# Reading a nanobody interface, substitution by substitution

The starting design is a 122-residue nanobody that sets its three binding loops, CDR1 to CDR3, against the helices, strands and loops of a nucleotidyltransferase from a Chloroflexota bacterium. Every structure and binding outcome here comes from computation rather than measurement.

Target: MTLARLRSRRDDILRIVTANGASNVRVFGSVARAGAGPESDVDLLVDLPSDCRGFDFFGVLDEMRENLRSILACEVDVLSIRGVTAEAQEVADRIRREAIPL

Starting design: QVQLVESGGGLVQPGGSLRLSCAASGFTGEVASMGWYRQAPGKQRELVARFSSGGKTDYADSVKGRFTISGDNAKNTVYLQMNSLKPEDTAVYYCNAEFGFGSPRGPSFDYWGQGTQVTVSS

Computed backbone of the complex, before any changes:
Amino acid sequence: MTLARLRSRRDDILRIVTANGASNVRVFGSVARAGAGPESDVDLLVDLPSDCRGFDFFGVLDEMRENLRSILACEVDVLSIRGVTAEAQEVADRIRREAIPL
Amino acid sequence: QVQLVESGGGLVQPGGSLRLSCAASGFTGEVASMGWYRQAPGKQRELVARFSSGGKTDYADSVKGRFTISGDNAKNTVYLQMNSLKPEDTAVYYCNAEFGFGSPRGPSFDYWGQGTQVTVSS
Repeated sequence: MTLARLRSRRDDILRIVTANGASNVRVFGSVARAGAGPESDVDLLVDLPSDCRGFDFFGVLDEMRENLRSILACEVDVLSIRGVTAEAQEVADRIRREAIPL
Repeated sequence: QVQLVESGGGLVQPGGSLRLSCAASGFTGEVASMGWYRQAPGKQRELVARFSSGGKTDYADSVKGRFTISGDNAKNTVYLQMNSLKPEDTAVYYCNAEFGFGSPRGPSFDYWGQGTQVTVSS
């Protein structure tokens, strides 16, 4: 999956993302770095509503990932960063810096 | 810092019951999963039960039907109801909490409690 091909599906992606209450869709990983080939995974970063908490937060991300895998026909990860432990902060900062708008 | 507060261990007769709890605190953000591991003397630490997103649960074969894990989303807490306890359930039970960003393939960060002793003896 390349960035250009992913962006051609933007409306379909946004329908799924907004149906799950998420927003601010960004791309990171190999697709964002322009190192993607035909078999490259899609890595998406989204924001979730503040009232989506705990185990439900990750449940919504899992559902979104499965729906997107179905329509894009490739491996998809969907992440959301909402506060992190101190140990995770460097990883979170790197993902945020790498991410670009869809 | 992330803290895991365990409670509910103790001494019980065979066939008895105990309820363990573990609460995660000292962080911002969301806990991806929580669970219980146990380590008997001379043995390796093993998974007992795990509670994760969507209410998904996993159990070791040796405890299925006897132990039930449940979660309280509002409190970042999991409970382990242990019924029909056997001498072979004697171990130190450790709480584990996993933090991550929502990817099963992405980075995750595990934190461990200090453990609580469960002893099943007549």

Numbering is sequential along each chain, with no antibody scheme applied. The binder's CDR1 and CDR2 gather around the target's F55 and F58, with binder E30 forming salt bridges to target R53 and R82. In CDR3, F101 rests on a hydrophobic patch that includes target L79, I81 and V91.

Each mutant is built on the running best and compared with it. Its substitutions, always in the binder, carry forward only if it becomes the new running best.

## G54D, G100L, F101Y and Y111W

Would these substitutions hurt the binder's grip? Prediction: yes, severely.

Beforehand, binder G54 and G100 only graze the target, F101 fills the hydrophobic patch, and Y111 hydrogen-bonds to target T85 and E87. The mutant has no reliable modelled pose, so contacts cannot identify a culprit.

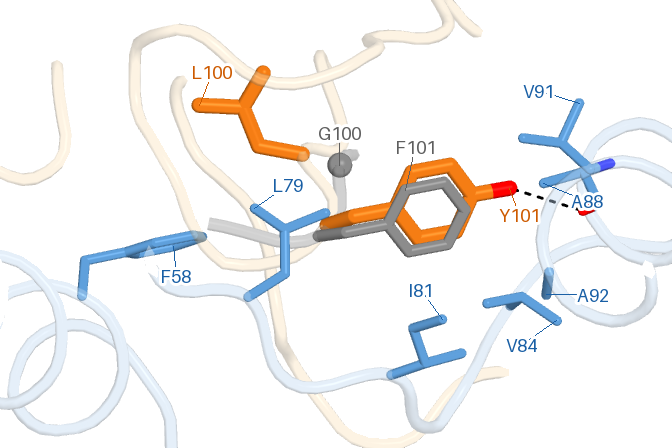
F101Y and G100L near target F58, L79, I81 and V91, with old side chains gray, new ones orange and target residues blue. The close-ups each come from a single predicted structure, whose polar contacts are dashed; the text counts only contacts that most of the models share.

## S33A

Is binding impaired by S33A? Prediction: no, it is roughly preserved.

Serine and alanine at this CDR1 position both just brush target F55, so the hydroxyl appears dispensable.

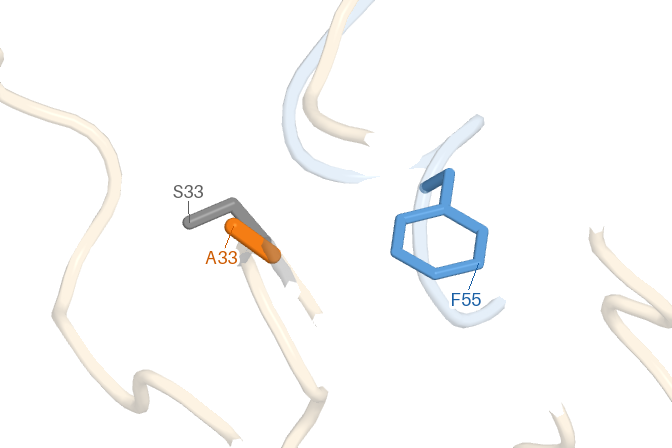
S33A beside target F55.

## V31F

Would V31F strengthen the grip? Prediction: yes, and this mutant becomes the running best.

Like valine, the CDR1 phenylalanine only skims target F55 and F58, so its own contacts do not explain the gain. The effect may be indirect: binder F27 now settles against target G83, V84 and T85, although F101 loses its backbone bond to target S80.

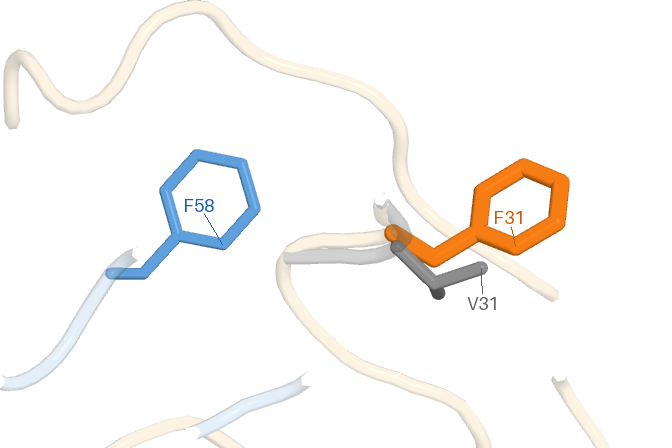
V31F beside target F58.

## S53Y, F101Q, G102F and P104S

Would this combination weaken the hold? Prediction: no, it improves it, and all four substitutions join the running best.

In CDR3, F102 takes over the hydrophobic patch from position 101 and makes a backbone hydrogen bond with target S80. Polar Q101 bonds to target G83 and T85. S104 trades proline's contact with target R65 for a hydrogen bond to target D62, while Y53 in CDR2 spreads across target F58, G59 and D62. These pairings make chemical sense, but none can take the credit alone.

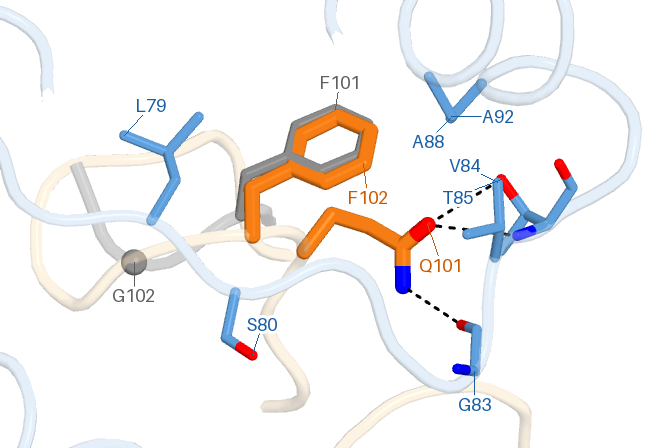
F101Q and G102F among target L79, S80, G83, T85 and A88.

## E30T

Is binding impaired by E30T? Prediction: yes, heavily.

Threonine keeps this CDR1 position against target F57 and F58, but loses the salt bridge to target R82, the backbone bond to target G54 and contact with target R53. Glutamate's reach and negative charge probably both matter between these arginines.

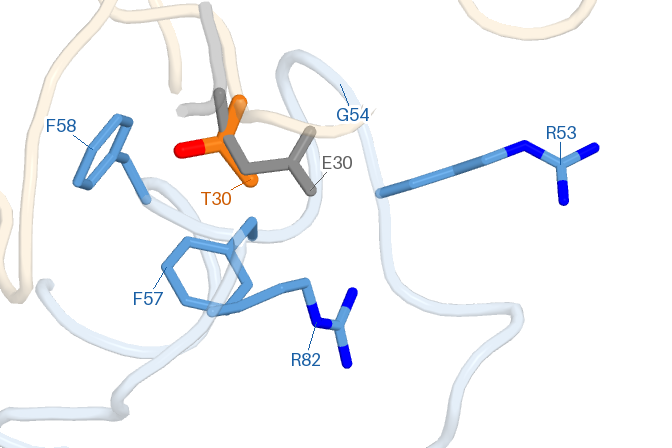
E30T with target R53, G54, F57, F58 and R82.

## F102Y

Would F102Y tighten the grip? Prediction: no, binding stays about where it was.

Tyrosine holds on to target L79, I81 and the S80 backbone while giving up target V84, A88, V91 and A92. An aromatic ring on the core of the patch may be enough.

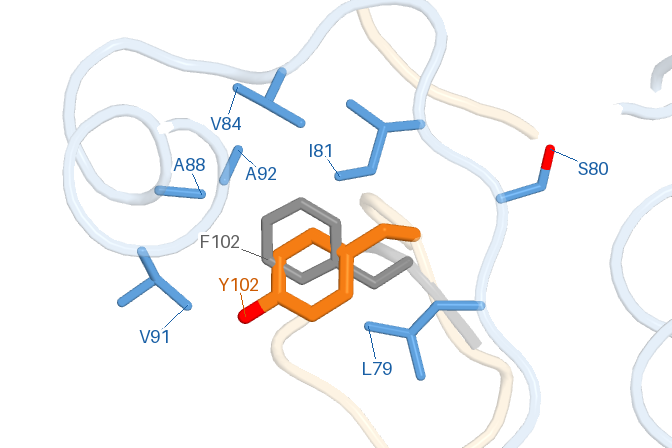
F102Y against target L79, S80, I81 and V91.

## T28D, F31V, Y53S and F102G

Would these substitutions hurt binding? Prediction: yes, by a wide margin.

G102 makes backbone bonds to target S80 and G83 but has no side chain to cover the patch. S53 retains only target F58, and D28 leaves target G83, V84 and T85 for A86. V31 keeps phenylalanine's contacts. Lost packing is a plausible cause, though it cannot be pinned on one position.

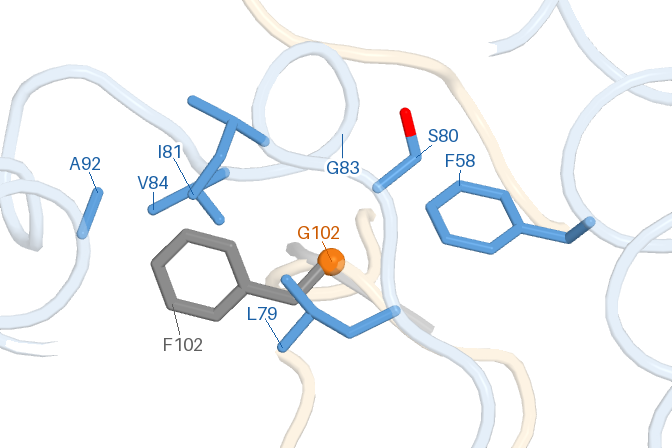
F102G with target L79, S80, I81 and G83.

## S104Q

Is binding impaired by S104Q? Prediction: yes, it is impaired.

Glutamine still hydrogen-bonds to target D62 but no longer nestles against it. Binder Q101 and S103 also lose bonds to target G83 and D77, respectively, suggesting that the longer side chain unsettles CDR3.

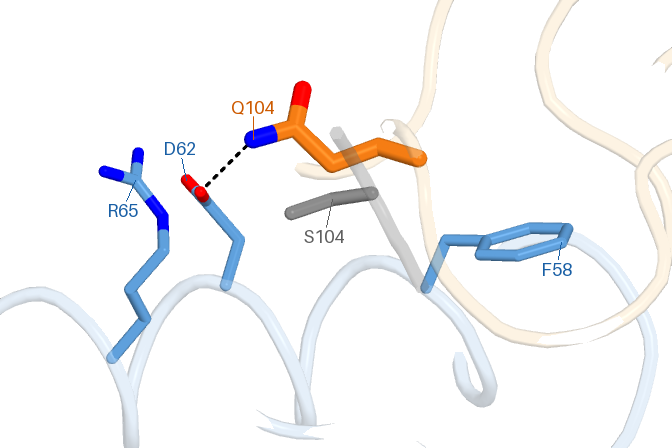
S104Q near target F58, D62 and R65.

## F31V, S52T, Q101F and F102G

Would this set strengthen the grip? Prediction: no, it weakens it.

The CDR3 ring returns to position 101, where it reaches only target A88 and V91 and replaces glutamine's hydrogen bonds. G102 keeps just the backbone bond to target S80. V31 gains a backbone bond with target F55, which T52 merely grazes, as serine did. Thinner coverage of the patch may contribute to the loss.

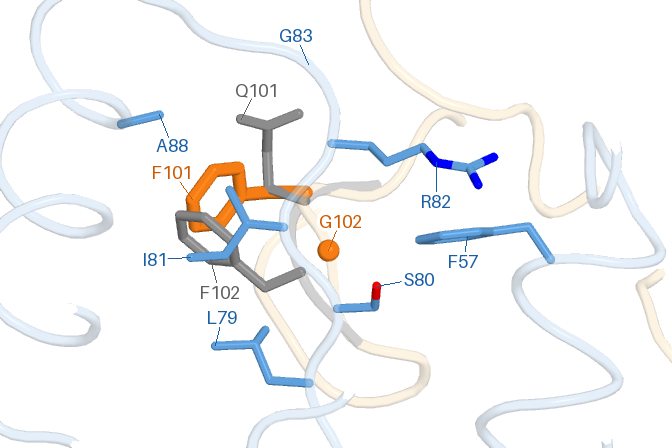
F102G and Q101F near target L79, S80, I81 and A88.

## G54A, S103D, S104R and R105L

Would these substitutions loosen the hold? Prediction: yes, greatly.

R104 exchanges serine's bond to target D62 for a salt bridge with target D77, but brings its positive charge close to target R65. D103 loses serine's bond to that same D77. L105 moves from target R65 to L79, and A54 remains peripheral. The new salt bridge does not appear to offset the combined disruption.

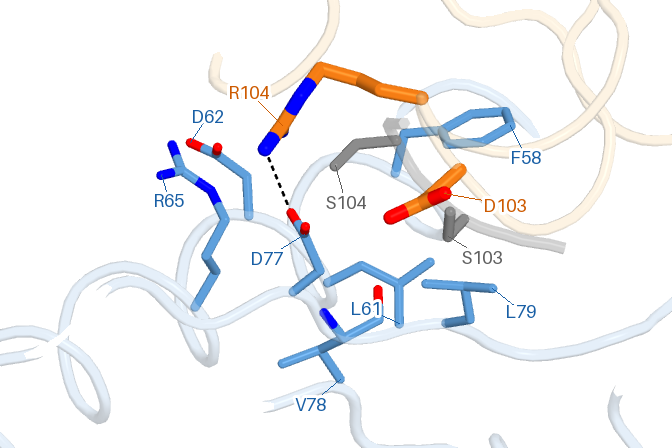
S104R and S103D near target D62, R65 and D77, with the old binder laid onto the new pose.

## S104D

Is binding impaired by S104D? Prediction: yes, it is weaker.

Aspartate touches target F58, but where serine offered a hydrogen bond to target D62, it offers a like charge. Taken with the glutamine result, this suggests that a small, neutral side chain suits the position.

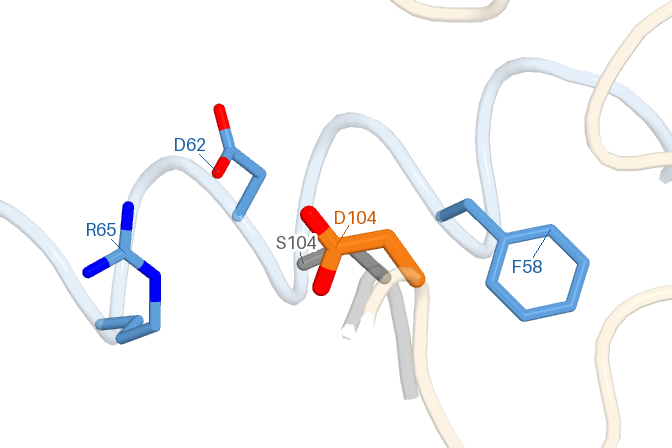
S104D near target F58, D62 and R65.

## E30P, F31R, Y53E and S103N

Would this combination improve the grip? Prediction: no, it weakens it sharply.

P30 loses glutamate's bonds to target G54 and R82, echoing E30T. R31 keeps only target F55, E53 gives up tyrosine's packing on target F58, and N103 swaps a bond to target D77 for one to the target's V78 backbone. Losing E30 could account for much of the drop, but the other changes cloud the picture.

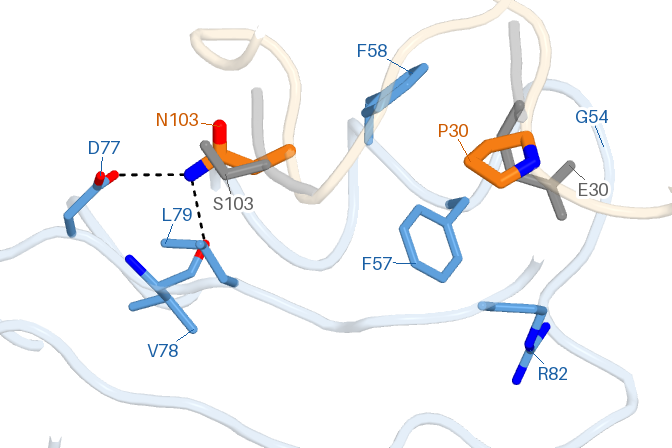
E30P and S103N with target G54, F58, D77, V78 and R82.

## T28A, F102S, S104D and R105N

Would these substitutions hurt binding? Prediction: yes, badly.

The pose shifts. S102 and D104 make no lasting contact, leaving the hydrophobic patch and target D62 without their former partners, and A28 slips off target G83 to T85. N105 finds target F28, D43 and D77, apparently too little to compensate.

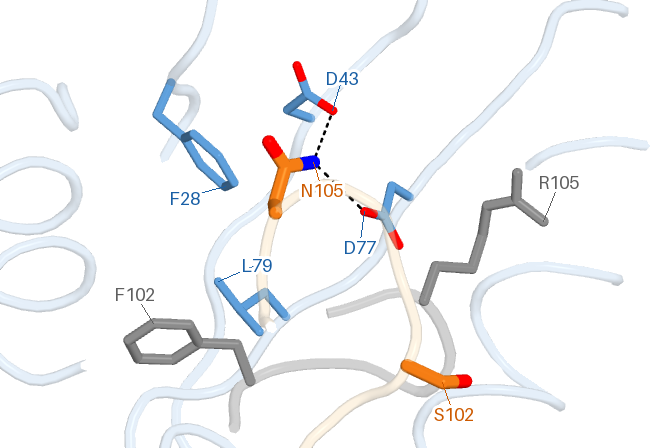
F102S and R105N with target F28, D43, D77 and L79, the old binder laid onto the new pose.

## A32I

Is binding impaired by A32I? Prediction: not at all; it is greatly enhanced, making this the running best.

Alanine in CDR1 hardly reaches target F58, whereas isoleucine packs against its ring. Binder F31 also gains a backbone bond with target G54, and Y53 a hydrogen bond to target D62. The larger hydrophobic side chain probably fills a gap and helps seat its neighbours.

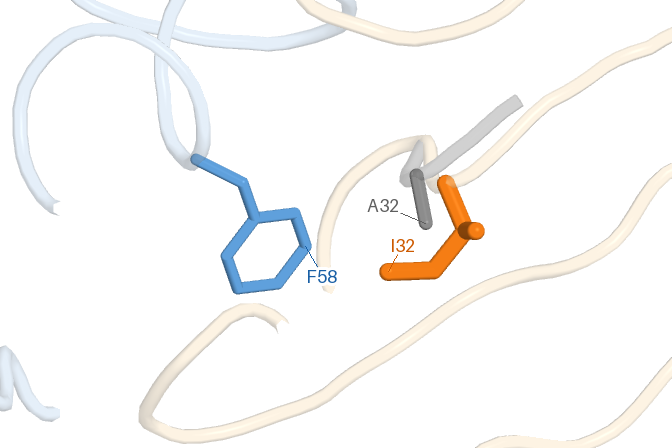
A32I beside target F58.

## Y53K

Would Y53K strengthen the grip? Prediction: no, it weakens it greatly.

Lysine forms a salt bridge with target D62 and still touches target F58. However, tyrosine's contact with target G59 disappears, as does binder F31's backbone bond to target G54. A flexible chain seems a poor replacement for a flat ring on this helix.

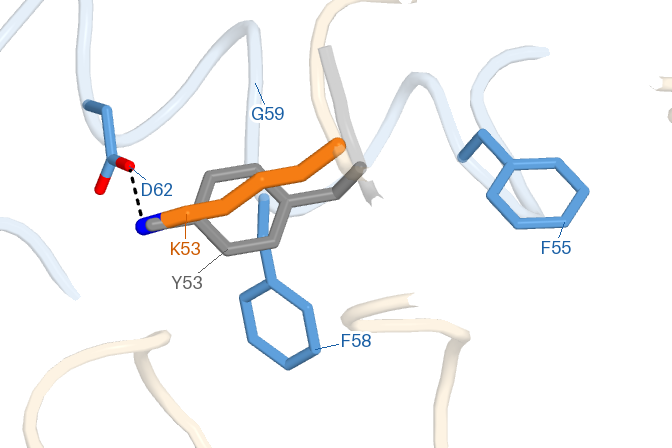
Y53K with target F55, F58, G59 and D62.

## Y53R

Would Y53R hurt the hold? Prediction: yes, severely.

Arginine likewise pairs with target D62, leaves target G59 uncovered and costs binder F31 its backbone bond. Both basic side chains point to the same inference: shape matters more here than complementary charge.

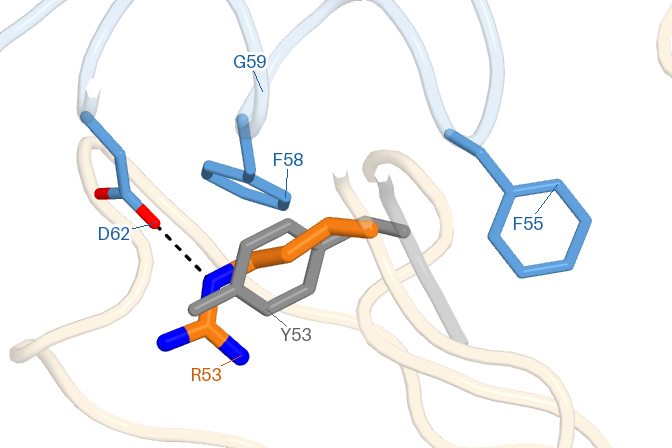
Y53R with target F55, F58, G59 and D62.

## F102V

Is binding impaired by F102V? Prediction: yes, drastically.

Valine reaches only target L79, losing the rest of the patch and the backbone bond to target S80. Since tyrosine is tolerated here, the position seems to need the size of an aromatic ring as well as hydrophobicity.

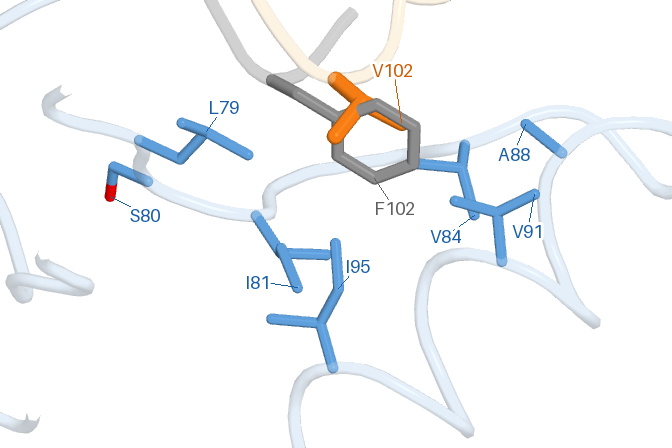
F102V with target L79, S80, I81, A88 and V91.

## G29P, Y53I, G54D and G100S

Would this set tighten the grip? Prediction: no, it is far weaker.

I53 lies against target F55 and F58 but loses target G59 and D62. P29 stays peripheral, D54 finds no stable partner, and S100 gains contact with target F58. Binder T28 also leaves target G83 to T85. Removing the tyrosine and two CDR1 and CDR2 glycines could disturb both packing and loop shape, but their effects cannot be separated.

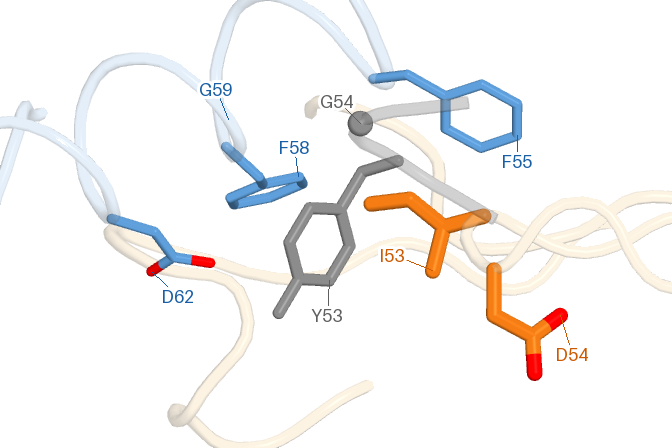
Y53I and G54D near target F55, F58, G59 and D62.

## The resulting design

The overall best carries V31F, A32I, S53Y, F101Q, G102F and P104S. It has a confidently modelled interface and is predicted to bind far better than the starting design.

Final design: QVQLVESGGGLVQPGGSLRLSCAASGFTGEFISMGWYRQAPGKQRELVARFSYGGKTDYADSVKGRFTISGDNAKNTVYLQMNSLKPEDTAVYYCNAEFGQFSSRGPSFDYWGQGTQVTVSS

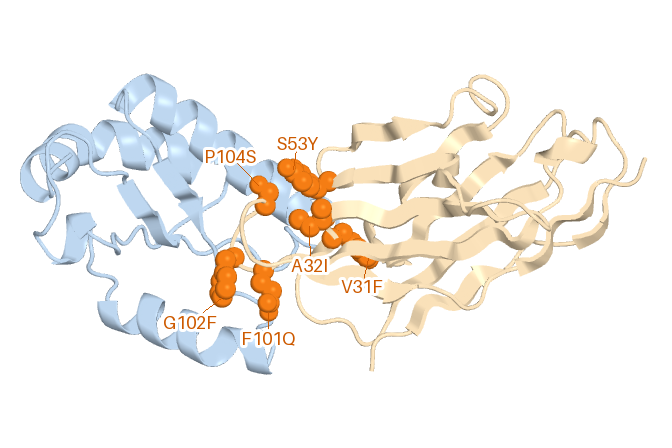
The whole final complex, with the target pale blue, the binder pale orange and the side chains that differ from the start as orange spheres.

## What this target wants

The predictions favor hydrophobic cover for the target's F55 and F58. Isoleucine at binder position 32 gives the clearest single gain, and phenylalanine at 31 also helps, perhaps indirectly. Binder M34 and F51 pack around target F55, though neither is varied.

They also favor an aromatic ring at binder position 102, phenylalanine or tyrosine, over target L79 and I81, with a backbone bond to target S80. Tyrosine at binder 53 lies across target F58 and G59 while bonding to D62. Among the binder's polar residues, glutamate at 30 pairs with target R82, and a small, neutral serine at 104 suits target D62. Binder T28 and Q101 meet the loop around target T85, but neither is changed in isolation.

The predictions argue against shrinking binder position 102, removing the glutamate at 30, putting lysine or arginine at 53, or placing glutamine or aspartate at 104. On this surface, a new salt bridge is not expected to pay for the loss of a well-fitted ring.